# Designing an antibody against NapD, one mutation at a time

Target, the chaperone NapD from Pseudomonadota (possibly one domain of it): MNIAGVLIHSLPGSTETVKHSLTTLPGVEVHAVSADGRMVVTVEGESADALADAFRGFNNMSGVLSAAMVYHHFDSDSGQET

Starting antibody Fv, with VH as the heavy chain (HC) and VL as the light chain (LC): VH: QVQLVQSGAEVKKPGSSVKVSCKASGGSINDLAISWVRQAPGQGLEWMGWIIPIFGMINYAQKFQGRVIITADESSNTAYMELNSLKSEDTAVYYCAKIKGRLFGNRGIAGLSALDIWGQGTMVTVSS VL: DIVLTQTPLSLPVSLGDQASISCRSSQSLVSSNGKTNLHWYLQKPGQSPKLLIYKVSNRFSGVPDRFSGSGSGTDFTLKISRVEAEDLGVYFCSQYDVTPPYTFGAGTKLELK

The predicted pose of the binder on its target:
Amino acid sequence: MNIAGVLIHSLPGSTETVKHSLTTLPGVEVHAVSADGRMVVTVEGESADALADAFRGFNNMSGVLSAAMVYHHFDSDSGQET
Amino acid sequence: QVQLVQSGAEVKKPGSSVKVSCKASGGSINDLAISWVRQAPGQGLEWMGWIIPIFGMINYAQKFQGRVIITADESSNTAYMELNSLKSEDTAVYYCAKIKGRLFGNRGIAGLSALDIWGQGTMVTVSS
Amino acid sequence: DIVLTQTPLSLPVSLGDQASISCRSSQSLVSSNGKTNLHWYLQKPGQSPKLLIYKVSNRFSGVPDRFSGSGSGTDFTLKISRVEAEDLGVYFCSQYDVTPPYTFGAGTKLELK
């Protein structure tokens, strides 16, 4: 399993919209949202390339000011699910 | 295993402030998410706020916005909750608790909502 | 804010009884990921709350298998199959998804008849 931790900062008026958009993406989970529009997000995927693609998508998402990858875990056993 | 040890009981006058400490051991405060919860005598649990120190992220319950300050200090491995403009209604036991889950490490960032490790509590009494 | 309503507020039992505690939410607790962040705590007299059950049905480490949690959507139940003296105290349900606030039920006091 490959997982990346991403800190997303949204425009204050877009926080709920951005949160909803993120939750529609495969392998994406929102873990915490602050009042100023910062979000701790994880992306799980089958490959590092899939995570990189998802991360680029976050930076291009409407209402997102910034997305920063703050954590990445690559597991050589990524084909196994719990 | 992470443990949370809180500062001792305090007696305060109305209008003053209190700063409760919550020292982590068995792990770095920067790997944790810490929540503050209080319990007035004979009453239920009331959430006050949380901090995720590594990200500098802090949220306060609306009831306490403007009166509460939650911080963390990596060098002392300690989180703090300061409550200002104390009233008699603020008499309670104040708990720090670790939010279950990890933001880093192996798989399964899970349970950023359950409070799995609690401090022993700090009684704060506000009376004239 | 999401309101959690616990029933009963007091539950007198004899040792060995089965006990059942209800927690009802003012709105569905199913997050957009399909997960449900409903948790149960026990606070014994003079102690901090301790986590029993997280995410509806998962027993926390060291919690005996006589404790079980169930439910979905808005209705949740904690069951104790055979009450022991160490189980006495106040039980709280709680919820938190990804945005504040955490909310707690008012508590259910499990006490001897």
């Amino acid at each position: 399993m490959n997982i990346a931790g991403v800190l997303i900062h949204s425009l204050p008026g877009s926080t709920e919209t951005v949160k909803h958009s993120l939750t529609t993406l495969p392998g994406v989970e929102v873990h915490a949202v602050s009042a100023d529009g910062r979000m701790v997000v994880t992306v799980e995927g089958e490959s590092a390339d899939a995570l990189a693609d998802a991360f680029r998508g976050f930076n291009n998402m409407s209402g997102v000011l910034s997305a920063a990858m703050v954590y990445h875990h690559f597991d050589s056993d990524s084909g196994q699910e719990t | 295993q992470v443990q949370l040890v809180q500062s001792g009981a305090e007696v305060k006058k109305p209008g003053s402030s209190v700063k409760v400490s919550c020292k982590a051991s068995g792990g770095s405060i920067n790997d944790l998410a810490i929540s503050w919860v209080r319990q007035a005598p004979g009453q239920g649990l009331e959430w006050m706020g949380w901090i995720i120190p590594i990200f500098g992220m802090i949220n306060y319950a609306q009831k306490f916005q403007g009166r509460v300050i939650i911080t963390a200090d990596e060098s002392s491995n300690t989180a703090y909750m300061e409550l200002n403009s104390l009233k008699s209604e603020d008499t309670a036991v104040y708990y720090c608790a670790k939010i279950k889950g990890r933001l880093f490490g192996n798989r399964g960032i899970a349970g950023l909502s359950a409070l799995d490790i609690w401090g022993q509590g700090t009684m704060v009494t506000v009376s004239s | 804010d999401i309101v959690l309503t616990q029933t009963p507020l007091s539950l007198p039992v004899s040792l060995g009884d089965q006990a059942s505690i209800s927690c009802r939410s003012s709105q569905s607790l199913v997050s957009s990921n399909g997960k449900t962040n409903l948790h149960w705590y026990l606070q014994k007299p003079g102690q901090s709350p301790k986590l029993l059950i997280y995410k509806v049905s998962n027993r926390f480490s060291g919690v005996p298998d006589r404790f079980s949690g169930s439910g979905s959507g808005t209705d949740f139940t904690l069951k104790i199959s055979r009450v022991e003296a160490e189980d006495l105290g106040v039980y709280f349900c709680s919820q938190y998804d990804v945005t504040p606030p955490y909310t707690f039920g008012a508590g259910t006091k499990l006490e001897l008849k």

NapD is known for binding the signal peptide of the nitrate reductase NapA. The site considered here is mostly the exposed edge and face of a sheet. One strand runs from Glu29 to Ser34, with Arg38 to Thr42 nearby, and Gln80 to Thr82 lie near the chain's end. A helix adds Glu16, Lys19 and Thr23. Greasy residues such as Leu7, Val40 and Val70 sit among charged ones: Lys19, Glu29, Arg38 and Glu81.

Every structure and every outcome below is computed; nothing has been measured in a lab. Residues are numbered sequentially along each chain, not by an antibody scheme. For the starting design, the model gives no reliable placement on NapD, so its contacts can't be described. Each mutant is compared with the best design so far.

## HC R107Y/I109V

Both mutations fall in CDR-H3. Tyr107 swaps a positive charge for an aromatic ring, while Val109 is a slightly smaller greasy residue than Ile109. What the old residues touch is unknown.

The affinity conferred by R107Y/I109V is predicted to equal that of the best design so far, which stays as it is. In the model, Val109 rests against the target's His31 and Tyr107 finds no lasting partner. Valine keeps the greasy character of isoleucine, which may be why little changes at 109.

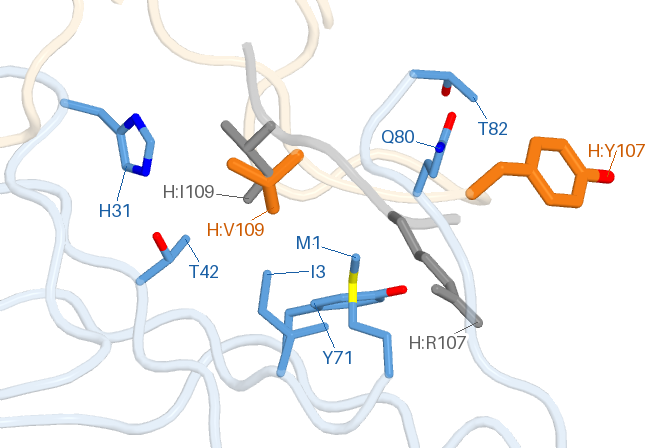
HC R107Y/I109V near the target's Ile3, His31, Thr42 and Tyr71, with the old side chains gray, the new ones orange and the target blue. Throughout, dashed lines are the polar contacts of just the one model drawn; the text counts only contacts that most of the models share.

## HC F104Y

Still in CDR-H3, this mutation adds a hydroxyl to the ring of Phe104, whose contacts are also unresolved.

The status of F104Y is a predicted loss of affinity versus the best design so far, so Phe104 stays. Tyr104 has no trustworthy placement either, and the contacts can't explain the drop.

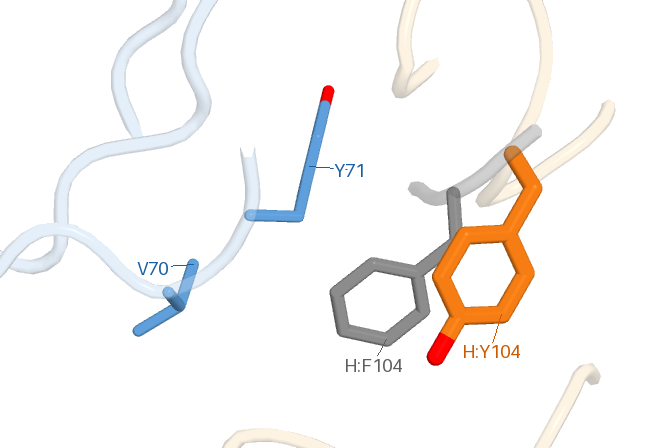
HC F104Y, with the target's Val70 and Tyr71.

## HC N106D and LC D97Y

One mutation adds a negative charge in CDR-H3; the other removes one from CDR-L3, replacing Asp97 with a large aromatic residue. Neither old residue has a dependable position.

If N106D and D97Y are engineered into this binder together, the target is expected to find it an unchanged partner. Neither is carried forward. The new residues are as poorly placed as the old, so the model offers no reason.

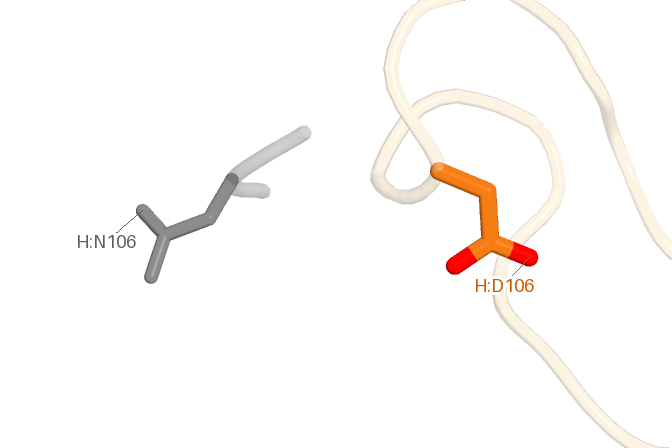
HC N106D, with the old binder laid onto the new pose and no target residue close enough to be drawn.

## LC V98D

Val98, in CDR-L3, is greasy; Asp98 would be charged. The old residue's contacts are again unresolved.

The V98D variant is predicted to engage the target as strongly as the best design so far did, and Val98 is kept. With no settled pose before or after, this says little about what the position needs.

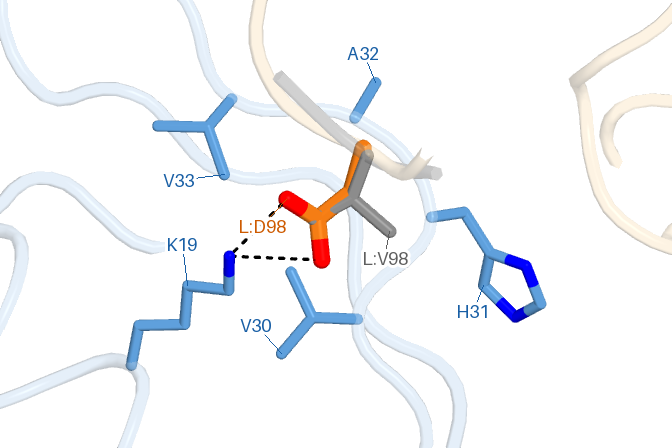
LC V98D, with the target's Lys19, Val30, His31, Ala32 and Val33.

## HC I109V

This is the CDR-H3 mutation from the first mutant, now without R107Y. Ile109 still has no reliable contacts to report.

So, the I109V variant versus the best design so far: they are predicted to bind the same, and Ile109 remains. Val109 now lies against the target's Ile3 and Thr42 rather than His31. The shift suggests an unsettled loop, but trimming one greasy side chain to another appears to be tolerated.

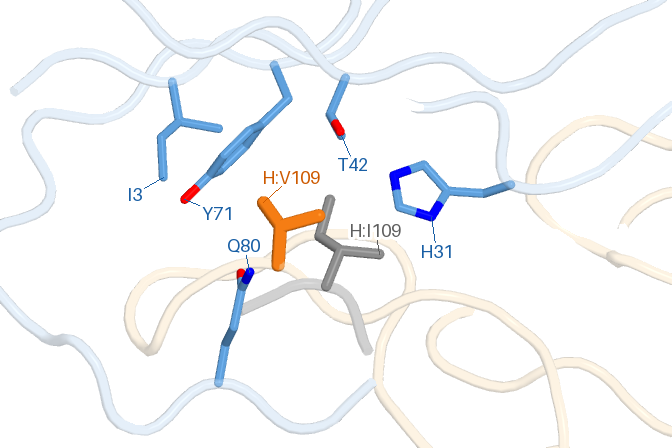
HC I109V, with the target's Ile3, His31, Thr42, Tyr71 and Gln80.

## HC I52V and LC P100M

In CDR-H2, Ile52 becomes the smaller Val52. In CDR-L3, rigid Pro100 becomes long, flexible Met100. Neither old residue is placed with confidence.

The affinity conferred by this pair is predicted to trail that of the best design so far, and both mutations are dropped. The new residues are no better placed, so the loss can't be assigned to either one.

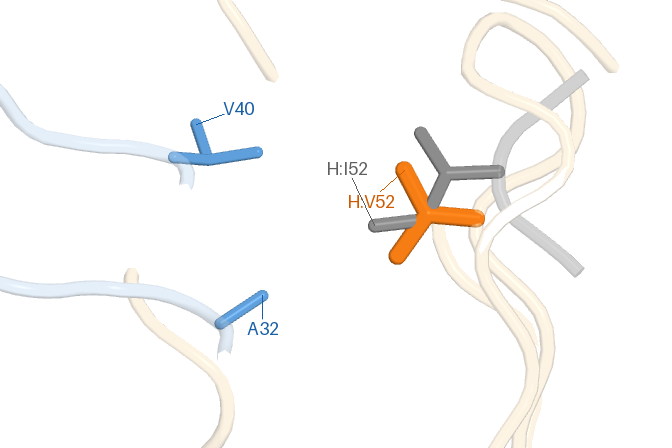
HC I52V, with the target's Ala32 and Val40.

## HC G101S

Gly101 sits in CDR-H3, where it has no side chain to offer and no dependable contacts. Ser101 brings a small hydroxyl.

The status of G101S is a predicted improvement in affinity over the best design so far, and Ser101 is carried forward. The backbone of Ser101 now hydrogen-bonds to the target's Thr82, including its backbone. Glycine is unusually flexible, so serine may help by steadying the loop.

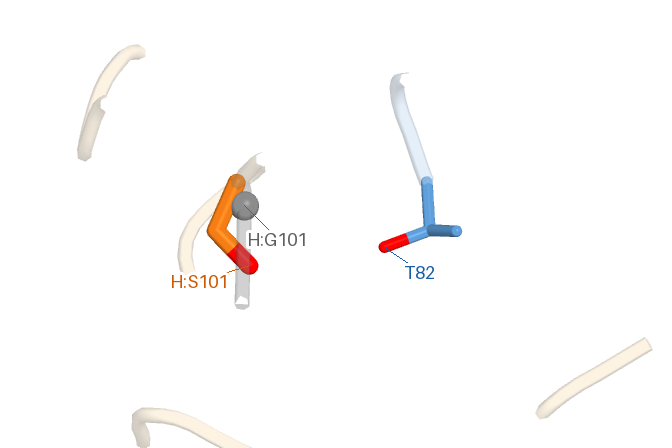
HC G101S beside the target's Thr82.

## LC T99S

Thr99, in CDR-L3, lightly grazes the target's Glu16, Lys19 and Val33. Serine keeps the hydroxyl but loses a methyl group.

If T99S is engineered into this binder, the target is expected to find it an unchanged partner, and Thr99 stays. Ser99 still grazes Lys19 and Val33, though no longer Glu16. The shared hydroxyl probably makes the two nearly interchangeable here.

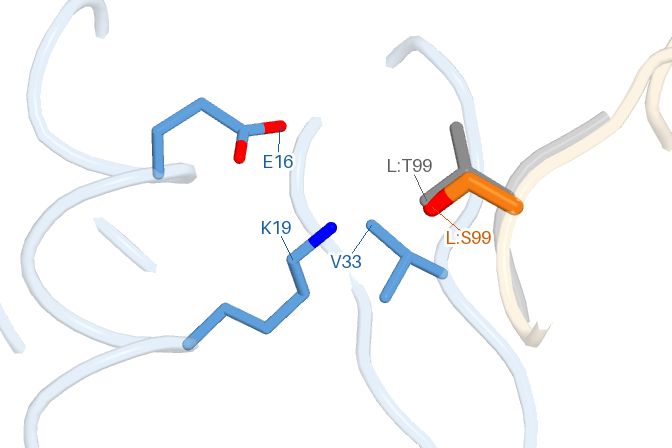
LC T99S, with the target's Glu16, Lys19 and Val33.

## HC F55V/S101G

Phe55, in CDR-H2, lies against the target's Val40 and Val70; valine would be smaller and lack the ring. The second mutation returns Ser101 to glycine, giving up its backbone hydrogen bonds to Thr82.

The F55V/S101G variant is predicted to engage the target less strongly than the best design so far did, and neither mutation is kept. Both new residues lose any reliable placement. Losing Ser101 probably accounts for some of this, given the G101S result, but the share due to Val55 is unclear.

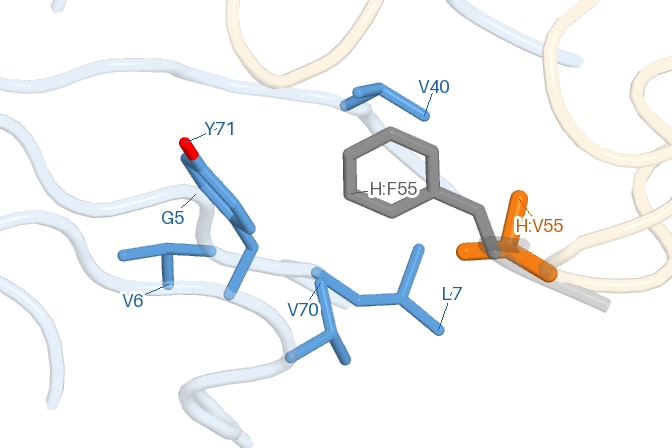
HC F55V, with the target's Leu7, Val40, Val70, Tyr71 and neighbors.

## HC F55E

The same CDR-H2 position is changed alone. Phe55, against Val40 and Val70, gives way to a negatively charged glutamate.

So, the F55E variant versus the best design so far: the variant is predicted to bind weaker, and Phe55 stays. Glu55 has no settled position. A charged side chain is likely a poor match for two valines.

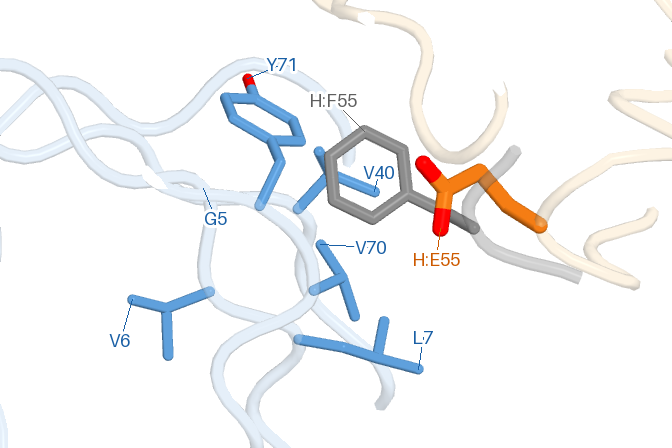
HC F55E, with the target's Leu7, Val40, Val70, Tyr71 and neighbors.

## HC I52K

Ile52, also in CDR-H2, makes only slight contact with the target's Ala32. Lysine is longer and positively charged.

The affinity conferred by I52K is predicted to trail that of the best design so far by a wide margin, and Ile52 is retained. Lys52 can't be placed reliably. Its charge probably suits this greasy spot badly, though the old contact is too slight to explain so large a drop by itself.

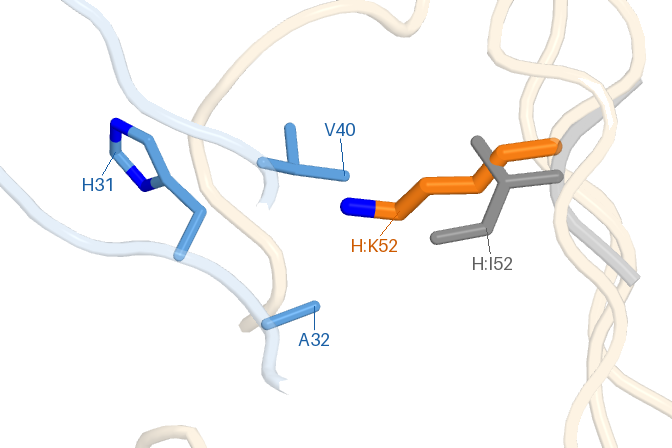
HC I52K, with the target's His31, Ala32 and Val40.

## HC F55Y/R102H

Tyr55 keeps the ring of Phe55, which touches Val40 and Val70, and adds a hydroxyl. In CDR-H3, Arg102 skims the target's Glu44, Gln80 and Glu81; histidine is shorter and less strongly basic.

The status of F55Y/R102H is affinity predicted to be retained from the best design so far, and neither mutation is carried forward. Tyr55 reaches Leu7 as well as both valines. His102 loses touch with Glu44, and the binder's Phe104 no longer meets the target's His73. Gains and losses may cancel out.

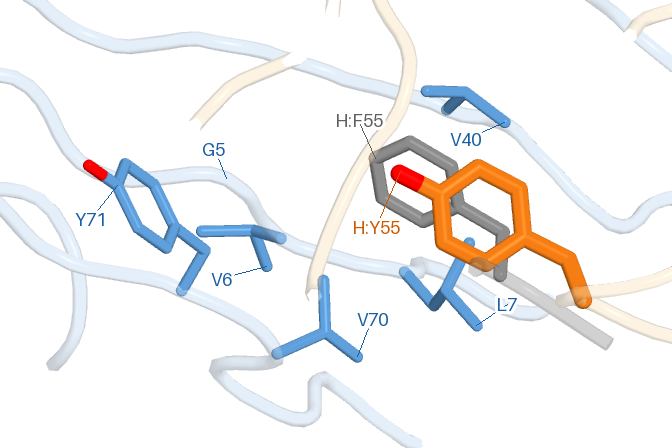
HC F55Y, with the target's Leu7, Val40, Val70, Tyr71 and neighbors.

## HC D31H/F104Y

Asp31, in CDR-H1, has no lasting contact with the target; histidine removes its negative charge. Phe104, in CDR-H3, lies against Ile3, His73 and Gly79, and F104Y now returns in a binder that carries Ser101.

If D31H/F104Y is engineered into this binder, the target is expected to find it a tighter partner, and both mutations are carried forward. His31 of the binder brushes Thr82. Tyr104 keeps Ile3 and Gly79 and trades His73 for Tyr71. F104Y alone was predicted to hurt the starting design, so either D31H or the changed background could matter; the contacts don't settle which.

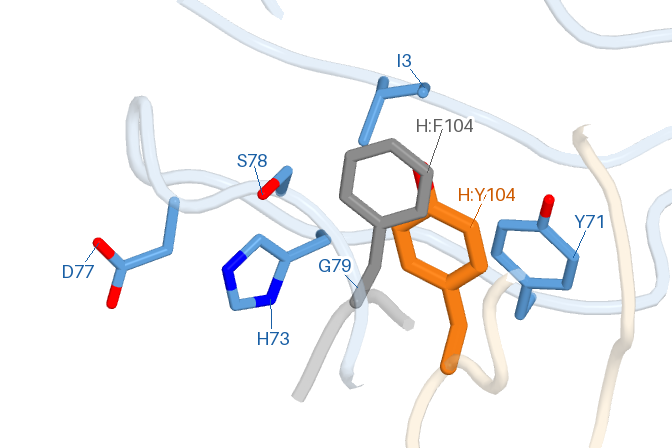
HC F104Y, with the target's Ile3, Tyr71, His73, Asp77, Ser78 and Gly79.

## HC F55Y

This time F55Y comes without R102H. Phe55 lies against Val40 and Val70, and its backbone hydrogen-bonds to the target's Arg38.

The F55Y variant is predicted to engage the target far more strongly than the best design so far did, and Tyr55 is carried forward. It adds Leu7 to the two valines, although the Arg38 hydrogen bond is no longer seen. The binder's Tyr104 also regains His73. Broader contact by a ring that stays largely greasy is a plausible reason.

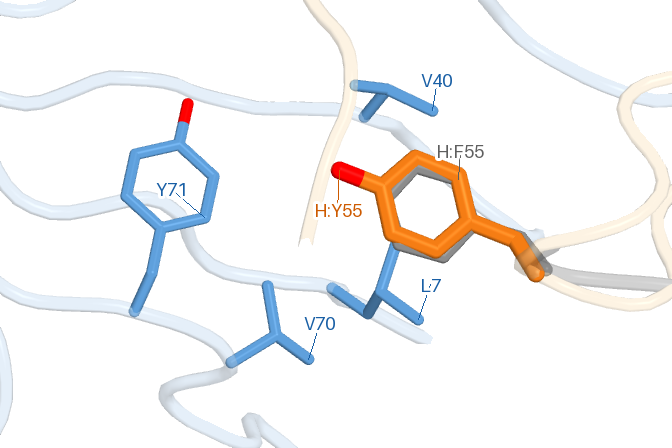
HC F55Y, with the target's Leu7, Val40, Val70 and Tyr71.

## HC Y104K/G111R

Both mutations are in CDR-H3. Tyr104 lies against Ile3, Tyr71, His73 and Gly79, while the backbone of Gly111 hydrogen-bonds to the target's His31. Lysine removes the ring, and arginine adds bulk and charge.

So, the Y104K/G111R variant versus the best design so far: the variant is predicted to bind far weaker, and both mutations are dropped. Neither new residue is placed reliably. Losing the aromatic contacts is a likely cause, but the two mutations can't be separated.

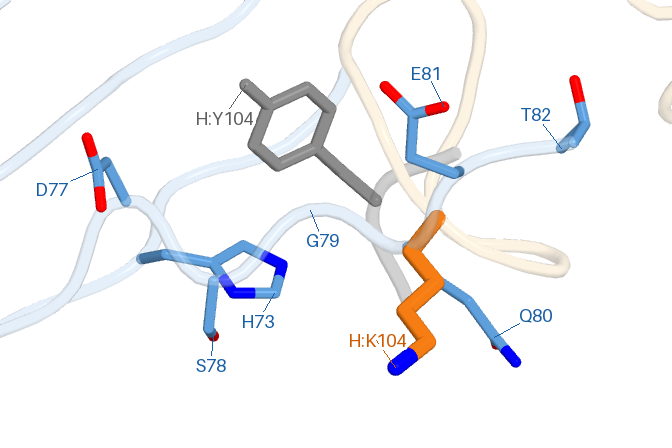
HC Y104K, laid onto the earlier design's pose, with target residues from His73 to Thr82.

## HC S101K and LC S32H

Ser101 hydrogen-bonds to Thr82 through both its backbone and its side chain. Ser32, in CDR-L1, hydrogen-bonds to the target's Thr23 and rests against it. Both small residues would become much larger.

The affinity conferred by this pair is predicted to trail that of the best design so far by a wide margin, so both serines stay. Lys101 keeps some of its bonds to Thr82, and His32 still touches Thr23 but loses the hydrogen bond. Elsewhere, the binder's Tyr104 loses His73, and LC Tyr96 loses its hydrogen bond to the backbone of His31. The added bulk may disturb the fit, though either mutation could be to blame.

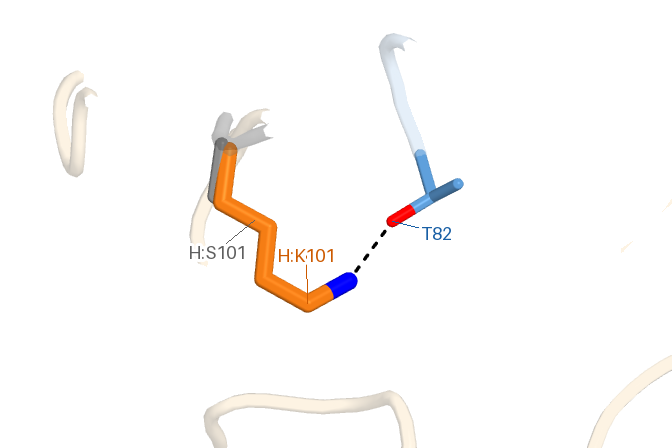
HC S101K beside the target's Thr82.

## LC V98P/T99S

Val98 lies against Val30, His31 and Val33 of the target and shares a backbone-to-backbone hydrogen bond with Val33. Thr99 hydrogen-bonds to Lys19. Proline is more rigid than valine, and serine is slightly smaller than threonine.

The status of V98P/T99S is a predicted improvement in affinity over the best design so far, and both mutations are carried forward. Pro98 keeps the Val33 hydrogen bond and touches Ala32 in place of Val33's side of the patch. Ser99 now hydrogen-bonds to both Glu16 and Lys19. T99S alone made no predicted difference earlier, which hints at a role for proline's rigidity, but the background has changed since.

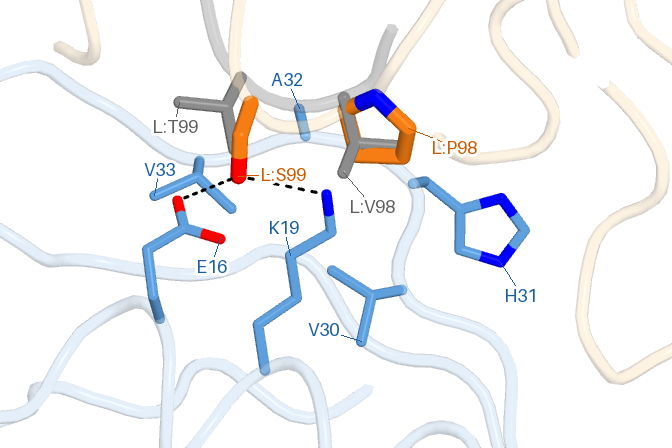
LC V98P/T99S, with the target's Glu16, Lys19, Val30, His31, Ala32 and Val33.

## HC I58N

Ile58, in CDR-H2, shares a backbone-to-backbone hydrogen bond with the target's Ala35. Asparagine swaps a greasy side chain for a polar one.

If I58N is engineered into this binder, the target is expected to find it an unchanged partner, and Ile58 stays. The hydrogen bond to Ala35 remains. Since the backbone makes it, the side chain probably matters little.

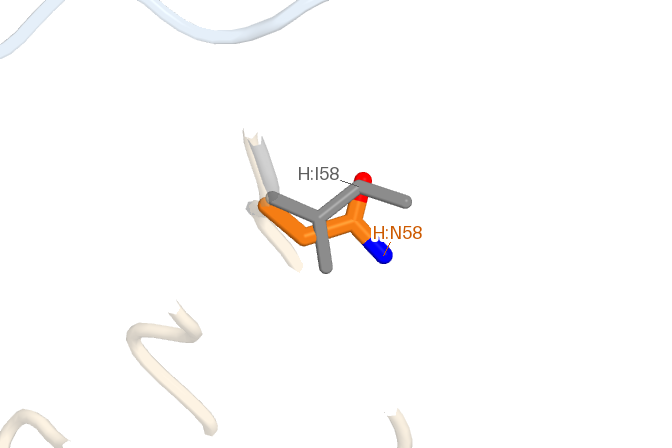
HC I58N, with no target residue close enough to be drawn.

## The best design overall

The best design is the one reached with V98P/T99S. It carries HC D31H/F55Y/G101S/F104Y and LC V98P/T99S, and is predicted to bind far better than the start, in a pose the model holds with confidence: VH: QVQLVQSGAEVKKPGSSVKVSCKASGGSINHLAISWVRQAPGQGLEWMGWIIPIYGMINYAQKFQGRVIITADESSNTAYMELNSLKSEDTAVYYCAKIKSRLYGNRGIAGLSALDIWGQGTMVTVSS VL: DIVLTQTPLSLPVSLGDQASISCRSSQSLVSSNGKTNLHWYLQKPGQSPKLLIYKVSNRFSGVPDRFSGSGSGTDFTLKISRVEAEDLGVYFCSQYDPSPPYTFGAGTKLELK

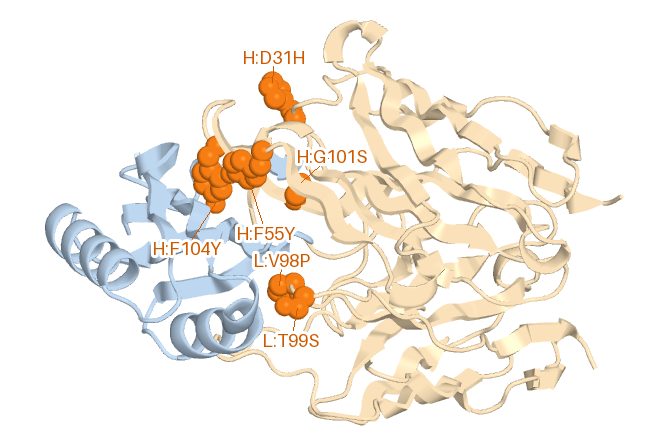
The whole final complex, with the target pale blue, the binder pale orange and the side chains that differ from the start as orange spheres.

## What this target wants from a binder

On the heavy chain, the predictions favor a CDR-H2 that is greasy and aromatic where it meets Leu7, Val40 and the strand around Ala32. Tyr55 is the preferred residue at its position, and glutamate does poorly there. Trp50 and Met57 add greasy contact. Position 52 seems to want isoleucine: lysine is predicted to be very costly, while valine was tried only alongside another mutation. At 58, the backbone does the work.

In CDR-H3, a small serine at 101 is favored beside Thr82 over glycine. Lysine there looks risky, though it was tested only with S32H. An aromatic residue suits 104, near Ile3, Tyr71, His73 and Gly79; whether tyrosine beats phenylalanine seems to depend on the rest of the binder. Lys100 forms a modelled salt bridge with Glu81, which favors a positive charge there.

On the light chain, charges pair with their opposites: Lys35 with Glu29, and Asp97 with Lys19. The Asp97 pairing deserves caution, because D97Y, tested with N106D, made no predicted difference in the unsettled starting design. Small hydroxyl residues suit 32 and 99, near Thr23 and Lys19. Proline at 98 looks favorable, but its benefit was never isolated from T99S.

Overall, the predictions favor keeping charge away from the greasy patch beneath CDR-H2, placing it opposite Glu29, Glu81 and Lys19 instead, and avoiding bulk where small residues sit close to the target.